Q: What is the target?

A: A GFA family protein from Sphingomonas.

Q: Here is its sequence: MTGGSCHCGTVRFTVPAPPVEVTECHCSICTKLGSLCCYYPPDQFAITQGEAELSIYQWGDRLLDFRFCSRCSAMIGWRIHPGLEEECYPGRVGAKVGVNARLIDGIDARTLPRRVIDGPPD

And the starting nanobody: EVQLLESGGGLVQPGGSLRLSCAASGRTDYIHYIGWFRQAPGKGREFVATINWKGDRTYYGDSVKGRFTISRDNSKNTAYLQMNSLRAEDTAVYYCAALFIGFLPPDDEDDYNYWGQGTQVTVSS

Predicted complex (target, then binder):
């Protein structure tokens, strides 16, 4: 298990292992966030501290919750908005959460191999 | 939910052309990418091509680049795969797929939310 946290330590999480690559999304949201995304199955990502301290941002089709520490504003990741999981992934097969790899302990996400995507339009 | 219906498969000679269509219905407002994967007998599924909702970004697998063209009709919920210079290696069942989450890589089959039942393409003399 590998840990991660926001800057102030209020929000903490675990993933099974650090990522071996990151995704740089060039959509307007991710460009402004400066995030480097990696992906995990939802049952392998856990908020271990501070879940009540998360702020939520939605945009566009509102399928995703972007989650931030409410104290320091670090972007934790995104998930499918609760209640939409079956619509997006029937039987929950293939579902993923996005995690900001910059927050993962023990790695420097900037040095990992990078995949560039255009992401959703505005 | 989305339903995807492929059409246009068939038998064609090497060097020939074929055009596949994928008609989407249902919650098509959630579709960010619509694309094609193929599966030859005894092999895993291979990424072929995908196009975003606006039709201004396309992605191709290396094995089809320069020979296949994906397009979309803005007035219809339909994507097209024009396959030119067909080879025996292109023989496969071709599956249409829809991806809802635009923050995921569009060439990864595991990211695609809904799938069609497939259409057979056979390239032989």
């Amino acid at each position: 298990m590998t840990g991660g946290s926001c800057h102030c330590g209020t929000v903490r999480f675990t993933v099974p292992a650090p990522p071996v690559e990151v995704t740089e999304c060039h959509c307007s949201i991710c460009t402004k966030l400066g995030s480097l995304c990696c992906y995990y199955p939802p049952d392998q990502f856990a908020i271990t501290q501070g879940e009540a301290e998360l702020s939520i941002y939605q945009w566009g089709d509102r399928l995703l919750d972007f989650r931030f520490c409410s104290r320091c504003s670090a972007m934790i990741g995104w998930r499918i908005h609760p209640g939409l999981e079956e619509e997006c992934y029937p039987g929950r097969v293939g579902a993923k959460v996005g995690v900001n790899a910059r927050l993962i302990d023990g790695i420097d996400a900037r040095t990992l191999p990078r995949r560039v995507i255009d992401g959703p339009p505005d | 939910e989305v339903q995807l219906l492929e059409s246009g498969g068939g038998l064609v000679q090497p060097g020939g052309s074929l055009r596949l269509s994928c008609a989407a219905s249902g919650r098509t407002d959630y579709i960010h990418y619509i694309g094609w994967f193929r599966q030859a007998p005894g092999k895993g599924r291979e990424f072929v091509a995908t196009i975003n909702w606006k039709g201004d970004r396309t992605y191709y697998g290396d094995s089809v680049k320069g020979r296949f063209t994906i397009s979309r009709d803005n007035s219809k919920n339909t994507a097209y795969l024009q396959m030119n210079s067909l080879r025996a290696e292109d023989t496969a069942v071709y599956y249409c797929a829809a991806l809802f989450i635009g923050f995921l890589p569009p060439d990864d089959e595991d990211d695609y939310n809904y799938w069609g039942q497939g259409t057979q393409v056979t390239v032989s003399s």

Where do they meet?

A: The nanobody's CDR3 lies against target Y39, L64, F66 and W78, with K96 and R115 nearby. The site extends to the helix carrying target E87 and C88, and the tail from D118 to P121. Numbering is sequential along each chain, not by an antibody scheme. All structures and binding effects here are computed, not measured, and may be mistaken.

Q: Is predicted binding preserved, improved or reduced after Y30→R in CDR1 with F100→N in CDR3?

A: Reduced, so the start remains the running best. Binder Y30 rests against target L63 and E87, whereas arginine keeps only a salt bridge to E87. Binder F100 covers target C88, which asparagine hardly reaches. Losing either ring could be responsible.

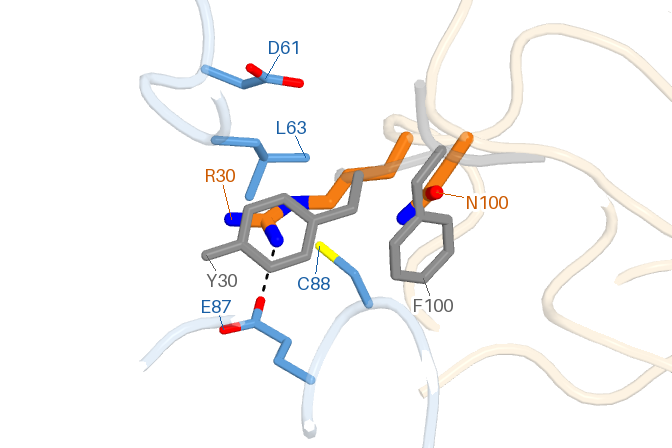
Y30→R and F100→N near target L63, E87 and C88, with old side chains gray, new ones orange and target residues blue. Here and below, any dashes link polar atoms that lie close in one sampled model; the description keeps to bonds found in a majority of the models.

Q: In the model, do F103→H and D111→N, both in CDR3, tighten or loosen the complex?

A: They tighten it, giving a new running best. Histidine keeps phenylalanine's contacts with target C27, L64, F66, W78 and P120 and its backbone hydrogen bond to Y39, but leaves C30. Binder N111 hydrogen-bonds to target K96 where aspartate formed a salt bridge. These contacts don't explain the gain, and neither change can be credited alone.

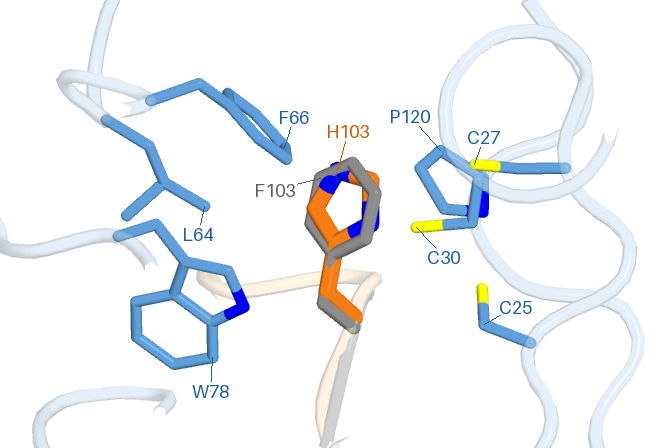
F103→H among target C27, C30, L64, F66, W78 and P120.

Q: Is Y30→F likely to hurt the interaction?

A: No, it probably stays about the same, and tyrosine is kept. Both rings lie against target L63 and E87, suggesting that the hydroxyl adds little.

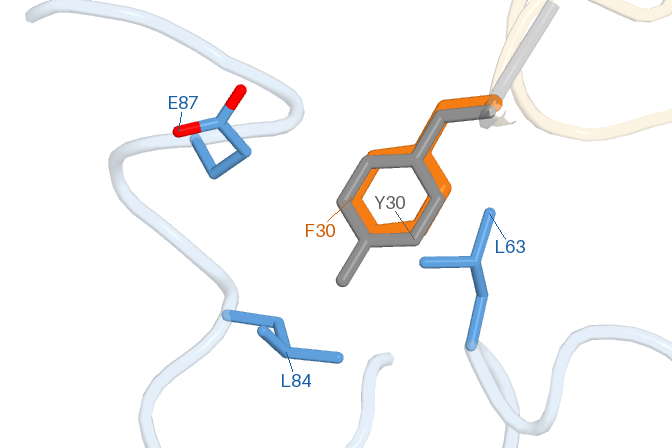
Y30→F beside target L63, L84 and E87.

Q: Is the design with L104→R and N113→I in CDR3 a stronger predicted binder than the running best?

A: No, far weaker. Arginine keeps leucine's contacts with target Y39, W78 and K96 and adds hydrogen bonds to Y89 and the G94 backbone, but brings a positive charge close to K96. Isoleucine loses asparagine's hydrogen bond to the target C88 backbone. Repulsion and the missing bond may both contribute.

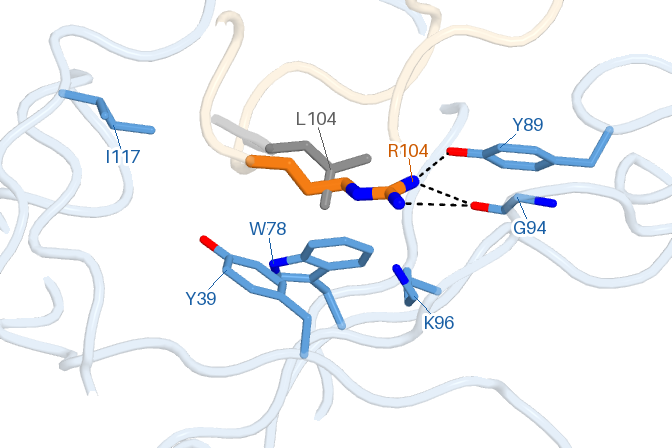
L104→R near target Y39, W78, Y89, G94 and K96.

Q: By prediction, does Y59→R in CDR2 help, hurt or make no difference?

A: It is about neutral and isn't adopted. Tyrosine hydrogen-bonds to target D118, while arginine only brushes V116 and I117. That bond appears dispensable here.

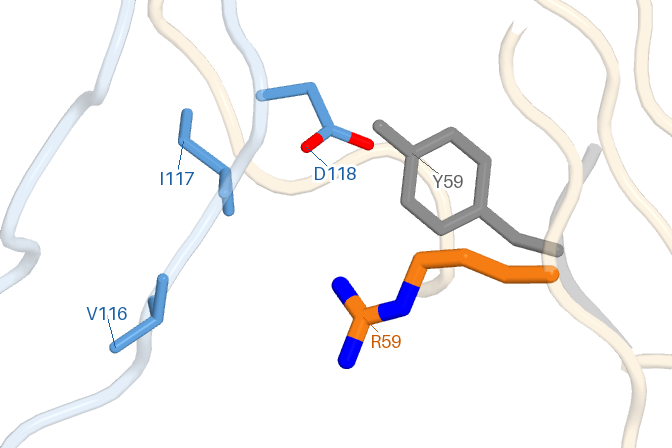
Y59→R near target V116, I117 and D118.

Q: Is modelled binding preserved, improved or reduced by F100→N alone?

A: Reduced. Phenylalanine sits against target E87 and C88, and the smaller, polar asparagine only grazes them. The backbone hydrogen bond between binder framework residue E1 and target E87 also goes. The ring seems to help seat the nanobody on this helix.

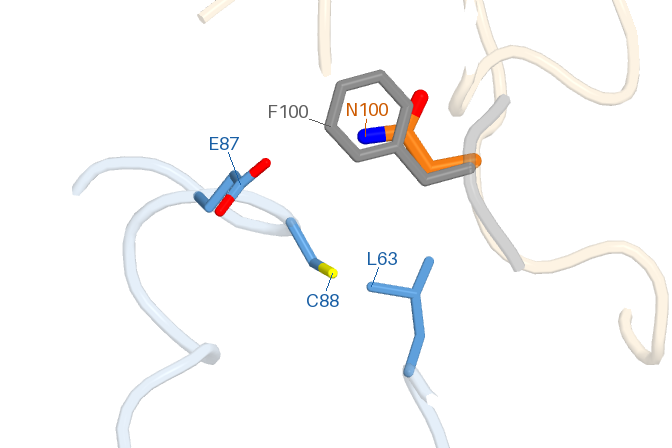
F100→N beside target L63, E87 and C88.

Q: Does N113→S tighten or loosen the computed complex?

A: It tightens it, and becomes the running best. Serine retains the hydrogen bond to the target C88 backbone and the contact with Y89. It has less contact with C88 itself, which binder I101 now reaches. A shorter side chain may supply the same bond with less crowding.

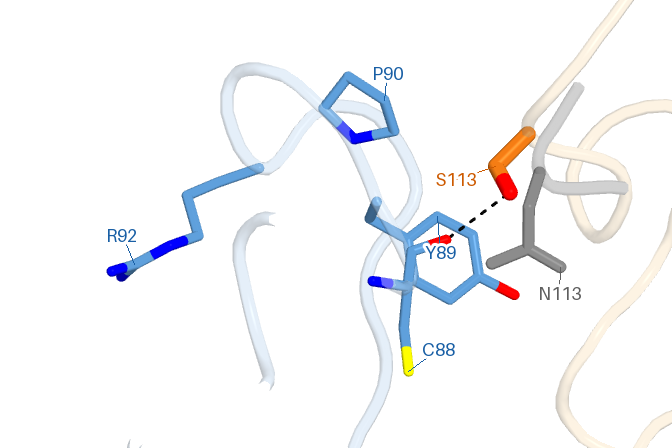
N113→S beside target C88, Y89 and P90.

Q: Is Y30→K with S113→N expected to hurt?

A: Yes, it likely hurts a great deal. Lysine only skims target L63 and E87, where the ring rested. The restored asparagine this time misses the hydrogen bond to the target C88 backbone. Undoing the serine's gain plausibly costs something, and losing the ring may add to it.

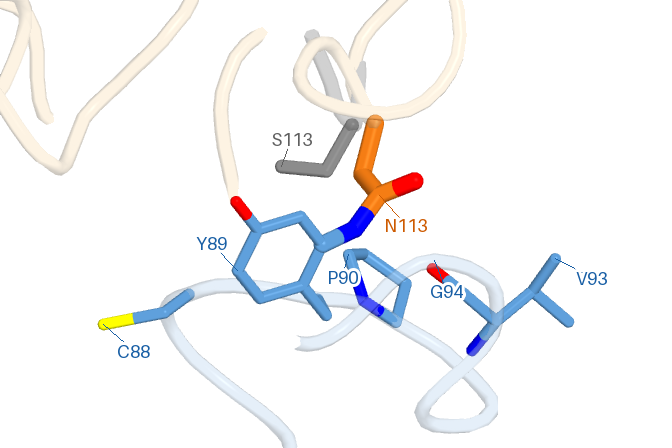
S113→N near target C88, Y89 and P90.

Q: Is the design with H32→W in CDR1 and G55→V in CDR2 predicted to beat the running best?

A: No, it is weaker. Tryptophan keeps histidine's contact with target P120, adds P121 and hydrogen-bonds to D61. Valine meets target P121, which glycine scarcely reaches. However, binder K54 loses a salt bridge to target D61, and binder I101 leaves target L63. The added bulk may displace its neighbours.

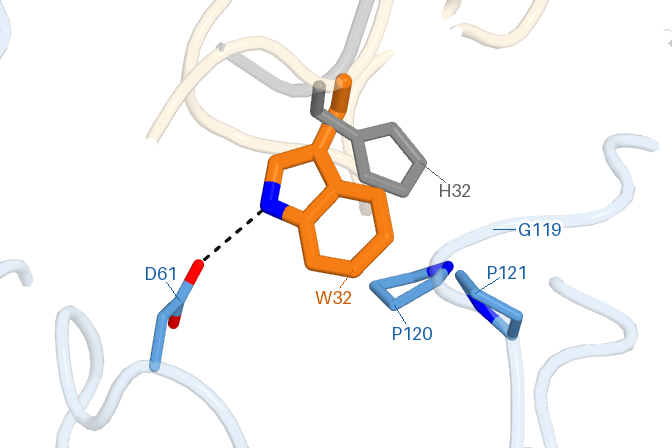
H32→W near target D61, P120 and P121.

Q: How does the model rate D110→E in CDR3: helpful, harmful or neutral?

A: Roughly neutral, so aspartate stays. The longer glutamate forms a salt bridge with target K96, which aspartate only grazes. Surface salt bridges often yield little because water already stabilizes both charges, and that may apply here.

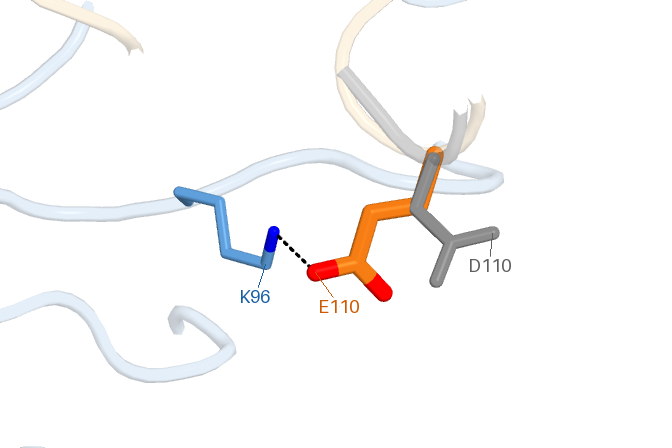
D110→E beside target K96.

Q: Is predicted binding preserved, improved or reduced following F100→R?

A: Greatly reduced. Arginine forms a salt bridge with target E87 but gives up the ring's contact with C88. Binder E1 and Y30 also lose their hold on target E87. Charge pairing seems a poor substitute for the ring.

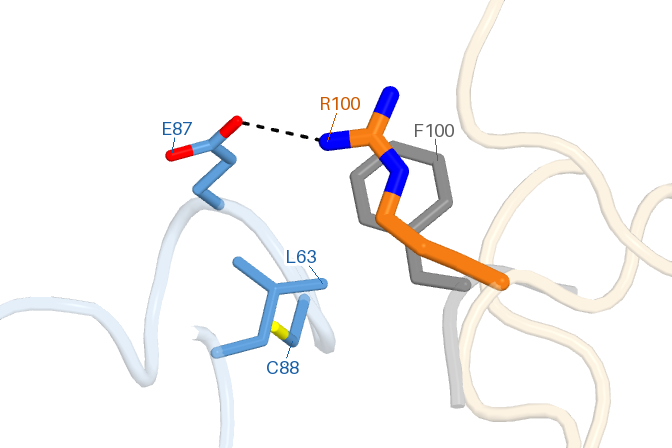
F100→R beside target L63, E87 and C88.

Q: In the model, does F100→S tighten or loosen the complex?

A: It loosens it. Serine touches target C88 and hydrogen-bonds to its backbone, but loses the contact with E87. As with asparagine and arginine, binder E1 loses its bond to target E87, so phenylalanine may support its neighbours as well as covering the helix.

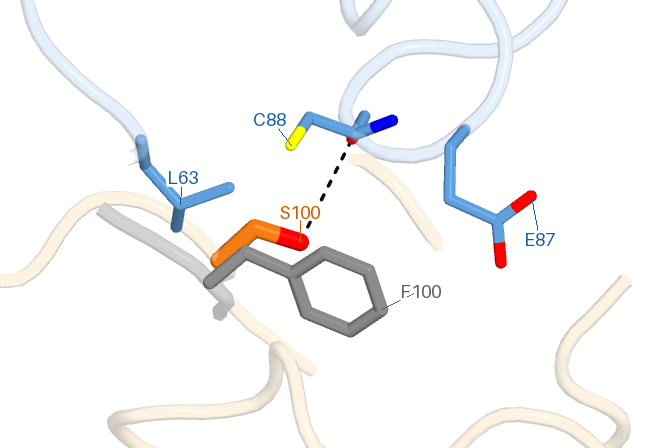
F100→S beside target L63, E87 and C88.

Q: Are R57→S in CDR2 and D108→E in CDR3 likely to hurt?

A: No, they should help, and this design becomes the running best. Serine replaces arginine's salt bridge to target D118 with a hydrogen bond, while binder Y59 shifts its bond to that residue's backbone. Glutamate makes a salt bridge with target R115, which the shorter aspartate hardly reaches. Either change could account for the gain.

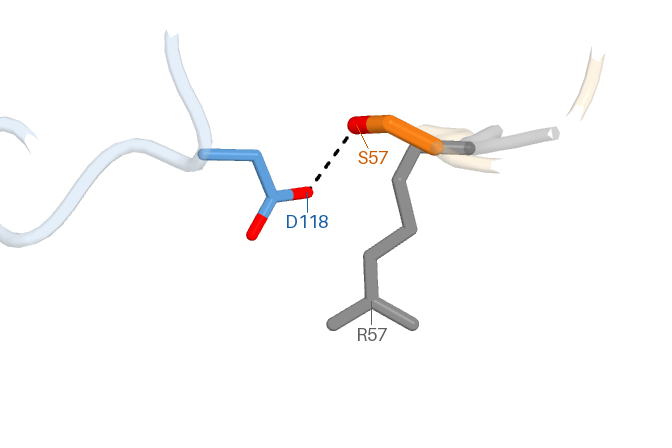
R57→S beside target D118.

Q: Is the design with D29→P in CDR1 and L104→F a stronger predicted binder?

A: No, about equivalent, and neither change is kept. Binder position 29 makes no lasting target contact with either residue. Phenylalanine meets target Y39, W78 and K96 just as leucine does, so this spot seems to accept either hydrophobic side chain.

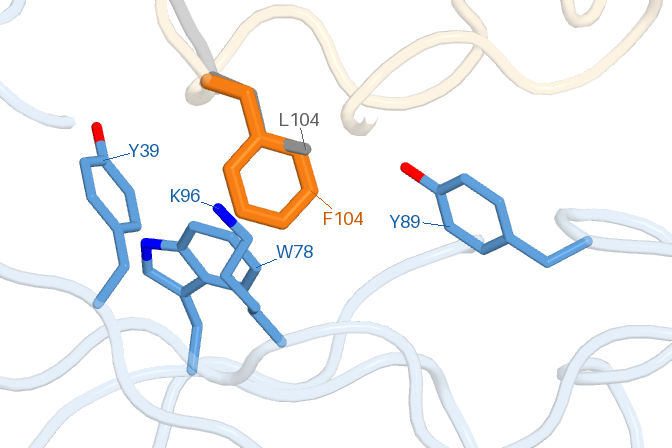
L104→F near target Y39, W78, Y89 and K96.

Q: What is the predicted effect of Y59→L with S113→T: help, harm or neither?

A: Harm. Leucine drops tyrosine's hydrogen bond to the target D118 backbone and finds no steady partner. Threonine keeps serine's bond to the target C88 backbone and presses against C88 and Y89, while binder N111 loses a backbone bond to target Y89. The extra methyl may crowd this spot, but the two effects can't be separated.

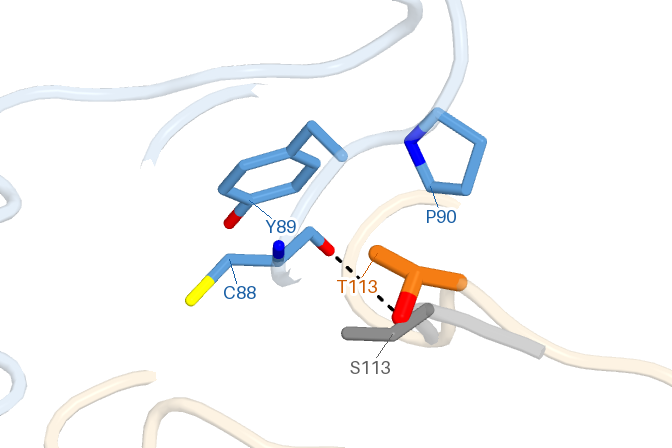
S113→T beside target C88, Y89 and P90.

Q: Is computed binding preserved, improved or reduced after Y30→A with Y112→R in CDR3?

A: Sharply reduced. Alanine loses tyrosine's contacts with target D61, L63 and E87, and binder E1 again lets go of target E87. Binder position 112 only brushes target Y89 before and after, so the missing ring at 30 is the likelier cause, though it isn't isolated.

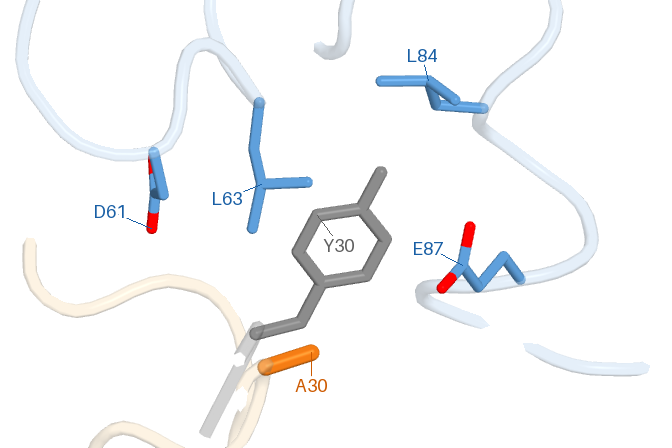
Y30→A near target D61, L63, L84 and E87.

Q: Which design is best overall?

A: The one carrying R57→S, F103→H, D108→E, D111→N and N113→S. It is predicted to bind far better than the start, with a confidently modelled interface.

Its sequence is: EVQLLESGGGLVQPGGSLRLSCAASGRTDYIHYIGWFRQAPGKGREFVATINWKGDSTYYGDSVKGRFTISRDNSKNTAYLQMNSLRAEDTAVYYCAALFIGHLPPDEEDNYSYWGQGTQVTVSS

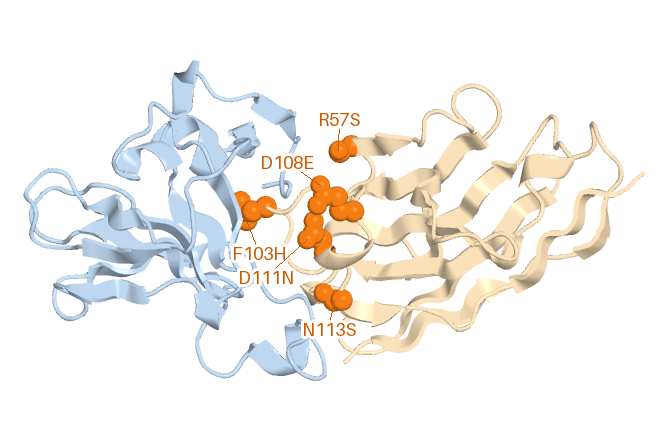
The final complex, with the target pale blue, the binder pale orange and side chains that differ from the start as orange spheres.

Q: What does this target want from a binder?

A: The predictions favor aromatic rings near the target's E87 helix: phenylalanine at binder 100 and tyrosine or phenylalanine at 30. At binder 113 they favor a small serine that hydrogen-bonds to the target C88 backbone.

In the centre, binder I101, H103, L104 and P105 cover the patch formed by target Y39, L64, F66 and W78, and phenylalanine also appears acceptable at 104. Around it, the best design sets binder D107 and E108 against target R115, binder N111 against target K96, and binder S57 and Y59 against target D118. The new residues at 57, 103, 108 and 111 arrive in pairs, so their individual worth is uncertain.

The predictions argue most clearly against trading F100 for a polar or charged residue. From paired changes, they also caution against removing the ring at 30, placing a positive charge near target K96, or adding bulk at binder 32, 55 and 113. An extra salt bridge alone is no reason to expect tighter binding.